# Design review: a nanobody against ribosomal silencing factor RsfS

Target, RsfS from Pseudomonadota: MKNPPILAEQQTALAKTTLDDRKAENIVAINLVGKSSMAEAMLIATGTSRTHVLSLAEYTMQALKEAGAQIHGVEGTENGEWVLIDTGDIIVHIFQEEARELYRLDRLWAVNFDEPTDDEQLDLTANL

Starting nanobody: QVQLAESGGGLVQAGGSLRLSCAASGRLISLATIGWFRQAPGKERDFVAGIQVLLDNIYYADSVKGRFTITRDNYKNTLYLQMDSLKPEDTAVYYCKGRRLVYSPGGNPDVWGQGTLVTVSS

Predicted starting complex, target first:
């Protein structure tokens, strides 16, 4: 196998290293294989300011592009409170601390490392 | 900002099938949930089926279980509703609705399509 495509595991490792090198805080990687059809992994990280969040996003996207990954979508770069990067294989979320606390992403999507709570079983008709 | 557009509605005989499409203008992963509602003449808008986008948790209204199936194409950012064994009471305007994952605090997280008419004749 001479030139394999960059795999989700490689993208995750690269994104994690980039975030760490650029001083992101509270980096969490979540395995989604068998749990999601949208991505094989999700990373969540915190930046200390709007400017830091935007910088983290830029460096992460740059590193992924240079390694041969595609950036299928980016959201939140205008505000810098919550940036989402979608490569088609992994999802990267970068928050300011206040935004991470406010939205509580892990509760909204039942993205926790143990078992979901009763709040994560919300009726779609009530929330749609 | 993601926008939704429905298609695939039309006239079909009872017992027949249709497939509705809901095309998103951006990535489906930018939505927390996406699903289908319908409104029959003179009635309130009712939930039909929906999916939690990240974790693939799918929900169906009791009236359509076993007859309707949600699927999606993540590459095309499109949600589908396969409607089988259609009955006259399924006649309605069908709407696609999404809830945005990323939005400003105090903003409106909901996005609706304009609807597509499904008519089931006896």
């Amino acid at each position: 196998m001479k030139n394999p495509p960059i795999l989700a595991e490689q993208q995750t490792a690269l994104a994690k290293t980039t975030l760490d090198d650029r001083k992101a805080e509270n980096i969490v990687a979540i395995n989604l294989v068998g749990k999601s059809s949208m991505a094989e992994a999700m990373l969540i990280a915190t930046g200390t300011s709007r400017t830091h969040v935007l910088s983290l996003a830029e460096y992460t996207m740059q590193a992924l592009k240079e390694a041969g990954a595609q950036i299928h979508g980016v959201e939140g770069t205008e505000n810098g409170e919550w940036v989402l990067i979608d490569t088609g294989d992994i999802i990267v979320h970068i928050f300011q601390e206040e935004a991470r606390e406010l939205y509580r992403l892990d509760r909204l999507w039942a993205v926790n490392f143990d078992e979901p709570t009763d709040d994560e079983q919300l009726d779609l008709t009530a929330n749609l | 900002q993601v926008q939704l557009a429905e298609s695939g509605g039309g006239l079909v005989q009872a017992g027949g099938s249709l497939r509705l499409s809901c095309a998103a203008s951006g990535r489906l992963i930018s939505l927390a949930t996406i699903g289908w509602f319908r409104q029959a003449p003179g009635k309130e808008r009712d939930f039909v089926a929906g999916i939690q986008v990240l974790l693939d948790n799918i929900y169906y209204a009791d009236s359509v279980k076993g007859r309707f199936t949600i699927t999606r194409d993540n590459y095309k950012n499109t949600l589908y509703l396969q409607m089988d064994s259609l009955k006259p009471e399924d006649t309605a305007v069908y709407y696609c609705k999404g809830r945005r994952l990323v939005y400003s605090p105090g903003g409106n997280p909901d996005v609706w399509g304009q609807g597509t008419l499904v008519t089931v004749s006896s």

Numbering runs sequentially along each chain, not by an antibody scheme. All structures and binding effects here are computed, not measured.

In the starting model, the binder's CDR1 lies against the target strands carrying H72, E75 and D86, while CDR2 meets the target's K35 to M38 loop and W109. CDR3 covers target W82 and Y103, and framework phenylalanines receive the target's terminal L128.

## CDR3 at target W82, CDR2 at target S37

The mutant with V to P at position 102 and Y to F at position 103 is predicted to be an improved binder over the start. P102 keeps valine's contact with target W82 and adds target Y103. Binder residue 103 trades a backbone hydrogen bond to target Y103 for packing against E75, W82 and L84. Better nonpolar coverage may explain the gain, though neither substitution is isolated. This becomes the running best.

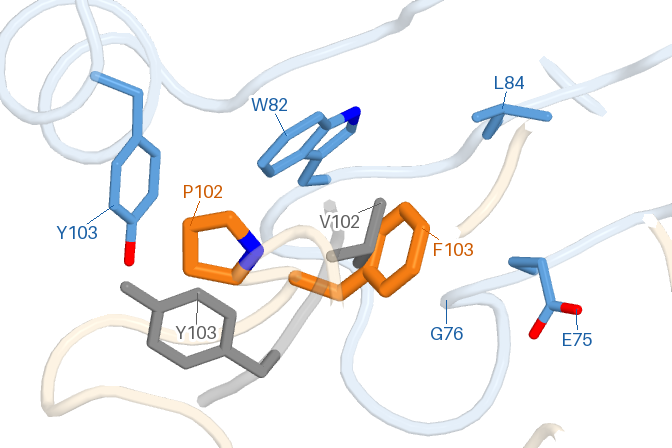
V to P at position 102 and Y to F at position 103 near target W82, L84 and Y103, with old side chains gray, new ones orange and target residues blue. In every panel, a dashed line is a polar contact in that particular model; the description keeps to bonds found in a majority of the models.

Together, Q to F at position 52, D to I at position 56, K to N at position 97 and P to F at position 102 seem highly unfavorable to predicted binding. The mutant cannot be placed reliably, so the cause is uncertain. Isoleucine, however, cannot reproduce the side-chain hydrogen bonds from D56 to target S37. The set is dropped.

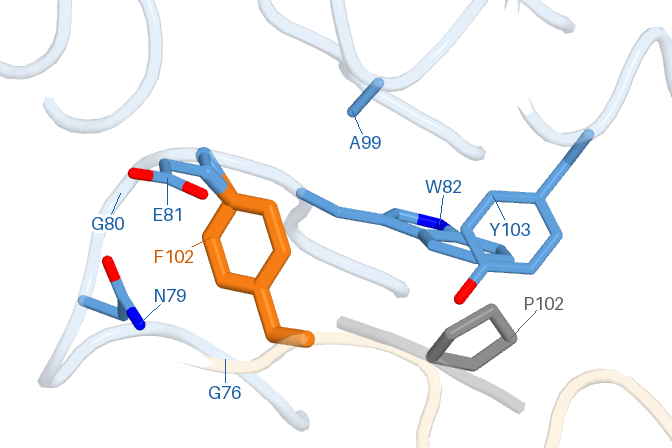
P to F at position 102, near target W82 and Y103.

L to F at position 101 is predicted to weaken binding and is not kept. The leucine sits against target W82 and W109. A rigid ring may fit there less easily, but no dependable model of the complex confirms this.

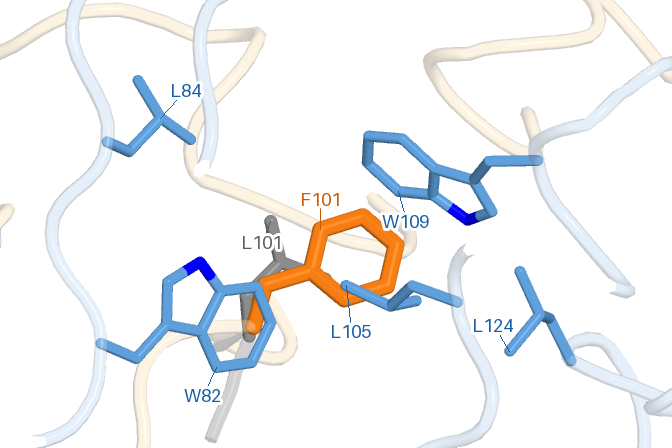
L to F at position 101, laid onto the earlier pose beside target W82 and W109.

With D to T at position 56 and Y to F at position 59, modelled binding is probably looser than in the running best, which stands. D56 hydrogen-bonds to both backbone and side chain of target S37, whereas threonine only grazes it. That loss plausibly outweighs the gains, which include F59 reaching target L124.

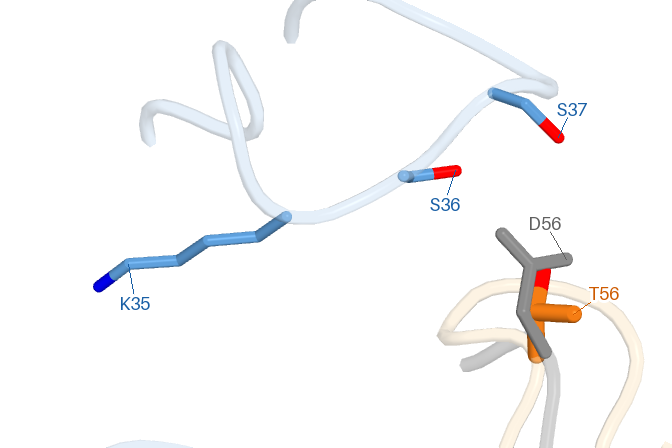
D to T at position 56, beside target K35, S36 and S37.

## The CDR3 tip and the nonpolar residues of CDR2

What S to T at position 104 does to predicted binding is improve it, and the substitution is carried forward. Serine's hydrogen bond to target N79 gives way to a glancing contact, so the contacts do not explain the gain.

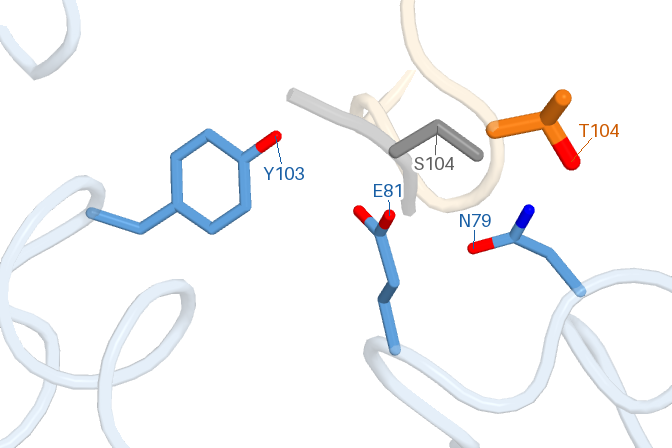
S to T at position 104, near target N79 and E81.

For R to Y at position 27, L to Y at position 55, P to L at position 102 and P to G at position 105, the predicted call is greatly reduced binding. No trustworthy complex emerges, and none of these is kept. Tyrosine cannot form R27's salt bridge with target D86, and removing both prolines may loosen CDR3 over target E81 and W82.

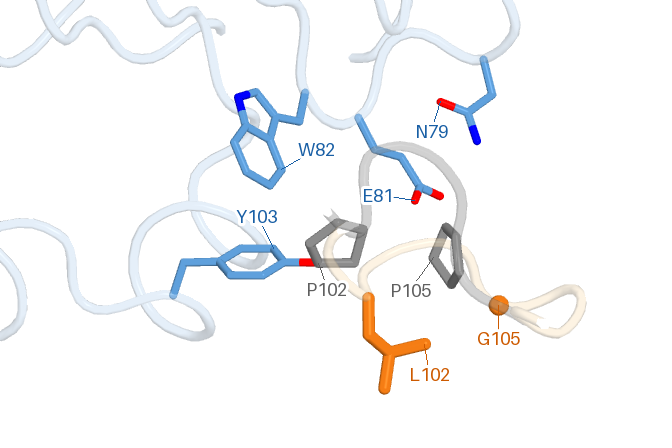
P to L at position 102 and P to G at position 105, near target E81, W82 and Y103.

The mutant with G to Y at position 50, L to F at position 54, L to E at position 55 and F to Y at position 103 is predicted to be a severely compromised binder and is discarded. Its placement is unresolved. Possible causes include crowding where G50 approaches target L128, and a charge where L55 meets target W109 and F113.

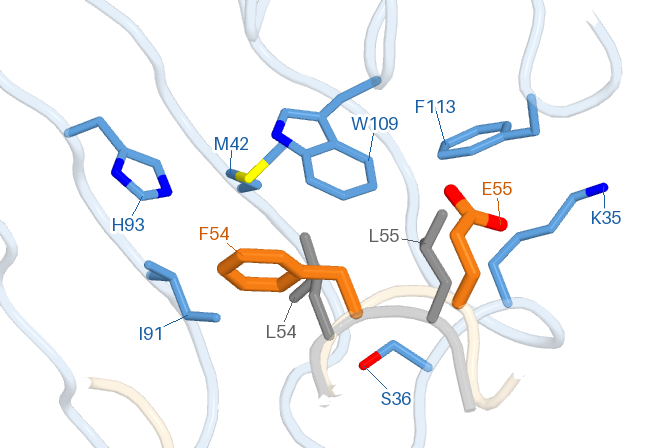
L to F at position 54 and L to E at position 55, laid onto the earlier pose near target M42, W109 and F113.

Placed in the running best, L to Y at position 55 and F to K at position 103 appear very unfavorable to computed binding, and both are dropped. Y55 keeps target W109, hydrogen-bonding to its backbone, but exchanges F113 for L32 and K35. K103 merely brushes target N79 and W82, giving up the ring's seat on E75, G76, W82 and L84. Binder P102 also loses its backbone bond to target Y103, suggesting a less settled CDR3.

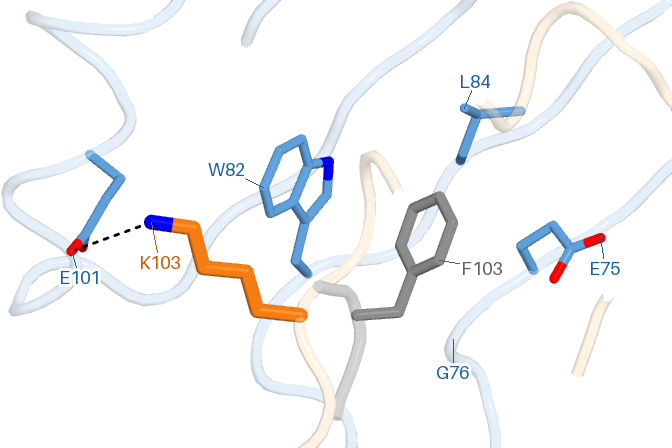
F to K at position 103, near target E75, W82 and L84.

## The target's C-terminal end, acidic patch and tryptophans

Combining I to T at position 58, Y to F at position 59, P to R at position 105 and P to L at position 109 is predicted to strengthen binding. Unlike the tyrosine, F59 rests steadily against target L124, T125 and L128. Where proline simply touches target E81, R105 forms salt bridges with E81 and E98. Binder positions 58 and 109 make no lasting contact before or after, so F59 and R105 are the likelier contributors, although neither is tested alone. All four join the running best.

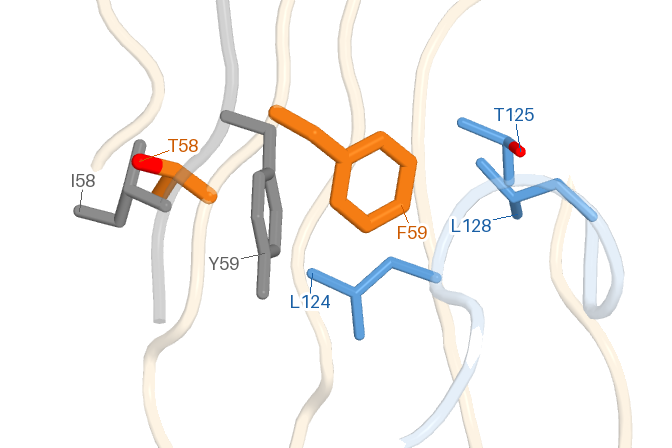
Y to F at position 59 and I to T at position 58, with target L124, T125 and L128.

With L to Y at position 101, binding is expected to be looser than in the running best. Tyrosine keeps target W82 and adds W109, so lost contact is not the explanation. Since phenylalanine also fares worse, this spot seems to prefer leucine to a ring, and L101 stays.

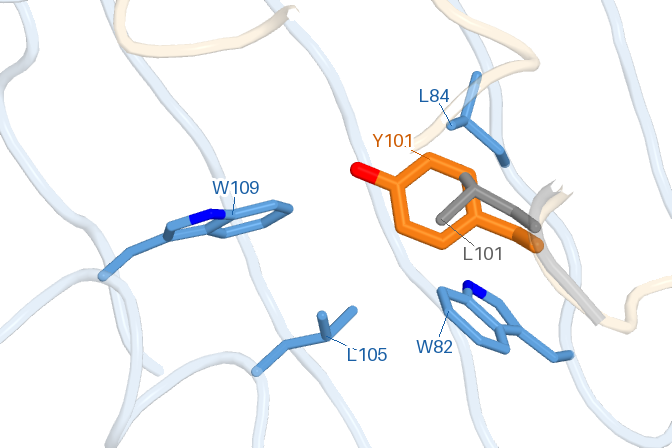
L to Y at position 101, near target W82 and W109.

The predicted effect of D to S at position 56, F to N at position 59, L to F at position 101 and T to V at position 104 is to reduce binding sharply. The binder shifts, S56 loses the hydrogen bonds to target S37, and N59 leaves the patch around target L124. F101 and V104 still meet target W82 and N79 respectively. The CDR2 losses probably add to the cost of F101, and the mutant is set aside.

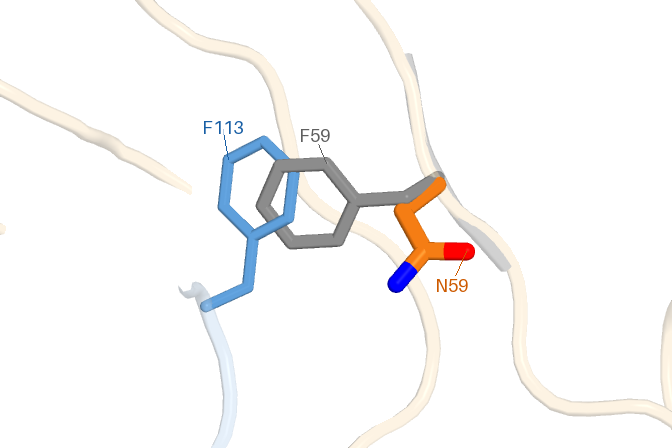
F to N at position 59, with the old binder laid onto the new pose and target F113 drawn.

For T to I at position 33 and L to Y at position 54, the prediction is much weaker binding, so neither is kept. I33 adds target L124 to L128, while binder F59 loses L128. Y54 retains target S36 and W109 but trades M42 for I91 and H93. The larger side chains may fit poorly despite their new contacts.

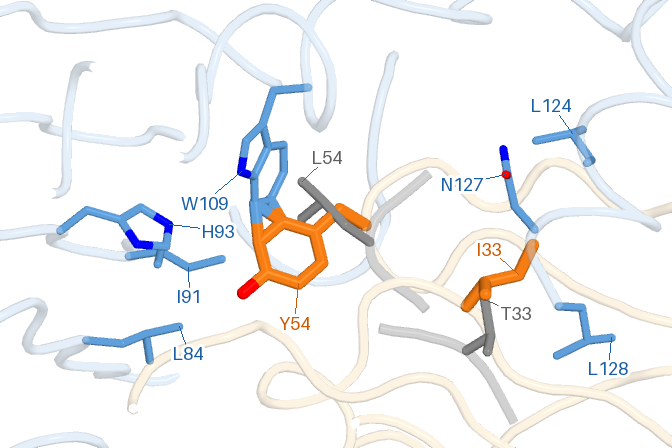
L to Y at position 54 and T to I at position 33, with target I91, H93, W109, L124 and L128.

## Around the target's S37 loop and strands

The mutant with L to G at position 28 is predicted to bind about as well as the running best, which is retained. The leucine only skims target M38, and glycine has no stable contact. Neighboring binder R27 picks up M38, perhaps offsetting a small loss.

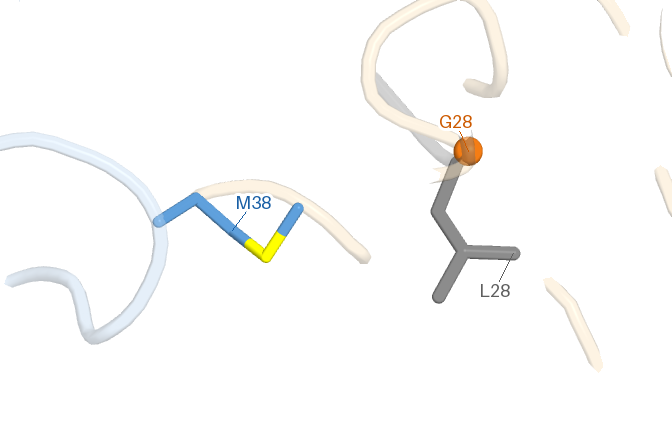
L to G at position 28, beside target M38.

It seems that D to V at position 56 with P to H at position 102 is strongly unfavorable to predicted binding. The pair yields no reliable bound arrangement and is dropped. Valine's side chain cannot hydrogen-bond to target S37, and histidine removes proline's rigidity beside target W82 and Y103. Either could matter.

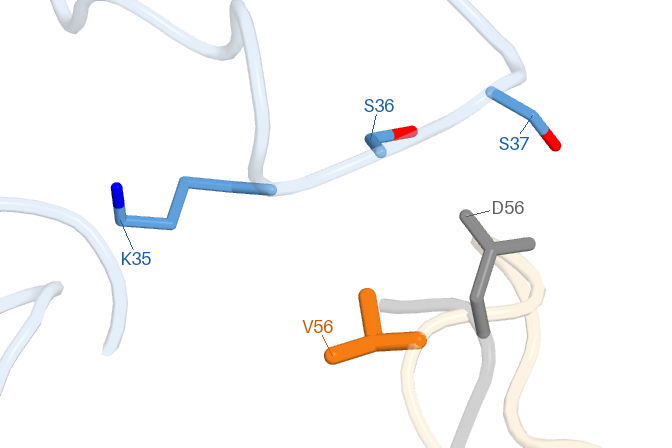
D to V at position 56, laid onto the earlier pose beside target S36 and S37.

F to Y at position 103 is computed to weaken binding, so phenylalanine stays. The restored tyrosine still meets target E75, G76 and W82 but loses L84. Its hydroxyl probably suits that nonpolar surface poorly.

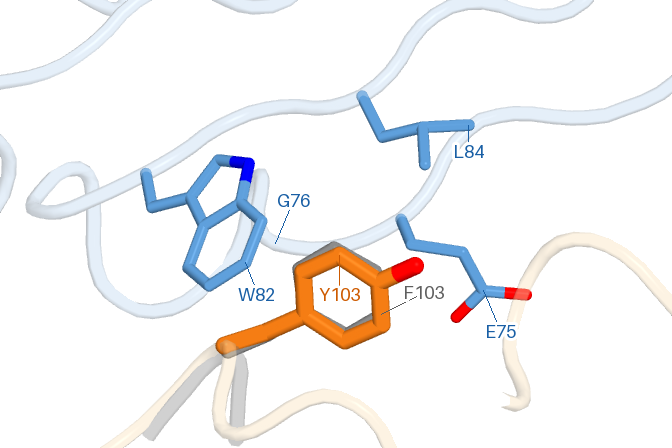
F to Y at position 103, with target E75, G76, W82 and L84.

With I to S at position 29 and S to Y at position 30, modelled binding is probably tighter, and both enter the running best. S29 gives up isoleucine's packing against target M38, L84, D86 and I91 for a hydrogen bond to D86. Where S30 touches only target E75, Y30 spreads over G73, V74, E75 and L84 and hydrogen-bonds to the V74 backbone. This broader hold on the strands may repay the lost packing, though the two effects are not separated.

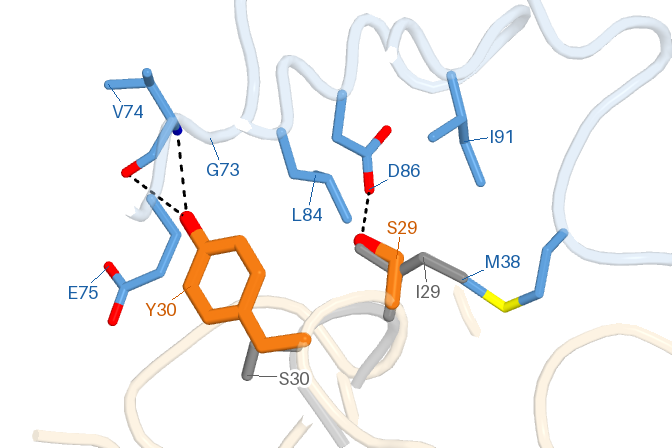
I to S at position 29 and S to Y at position 30, near target V74, E75, L84 and D86.

## The rim beside target L124 and N127

What Q to V at position 52 and K to V at position 97 do to predicted binding is reduce it greatly, and they are not adopted. Q52 lies lightly against target L122 and L124, as K97 does against N127. Such slight contacts do not explain the loss, and the mutant gives no credible complex to inspect.

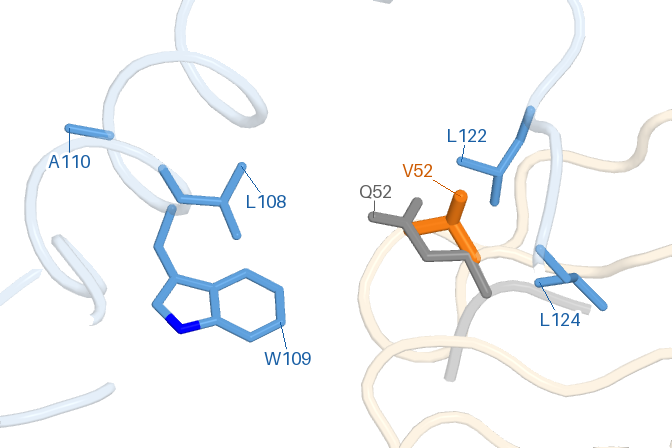
Q to V at position 52, near target W109, L122 and L124.

## What RsfS wants from a binder

The best design overall carries the new residues S29, Y30, T58, F59, P102, F103, T104, R105 and L109, and is predicted to bind far better than the start.

Its sequence: QVQLAESGGGLVQAGGSLRLSCAASGRLSYLATIGWFRQAPGKERDFVAGIQVLLDNTFYADSVKGRFTITRDNYKNTLYLQMDSLKPEDTAVYYCKGRRLPFTRGGNLDVWGQGTLVTVSS

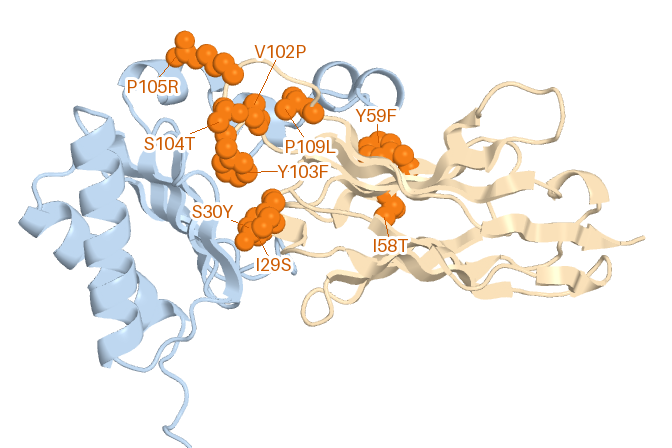
The whole final complex, with the target pale blue, the binder pale orange and side chains that differ from the start as orange spheres.

The predictions favor a nonpolar CDR3 around target W82, with leucine at 101, proline at 102 and phenylalanine at 103. Beside these, they favor threonine at 104 and arginine at 105, the latter facing target E81 and E98. In CDR2, they favor aspartate at 56 for target S37, leucines at 54 and 55 against target W109, and phenylalanine at 59, although its contact with the target's C-terminal end is not steady in the final model. In CDR1, they favor R27 and S29 as polar partners for target D86, with Y30 along the neighboring strand. Only the preferences at 101, 103 and 104 rest on single substitutions; the others are inferred from combinations.

The predictions disfavor phenylalanine or tyrosine at 101 and tyrosine at 103. Every combination that replaces binder Q52, L54, L55, D56, K97 or P102 also fares worse, so these are best left in place, even where a larger side chain promises new contacts.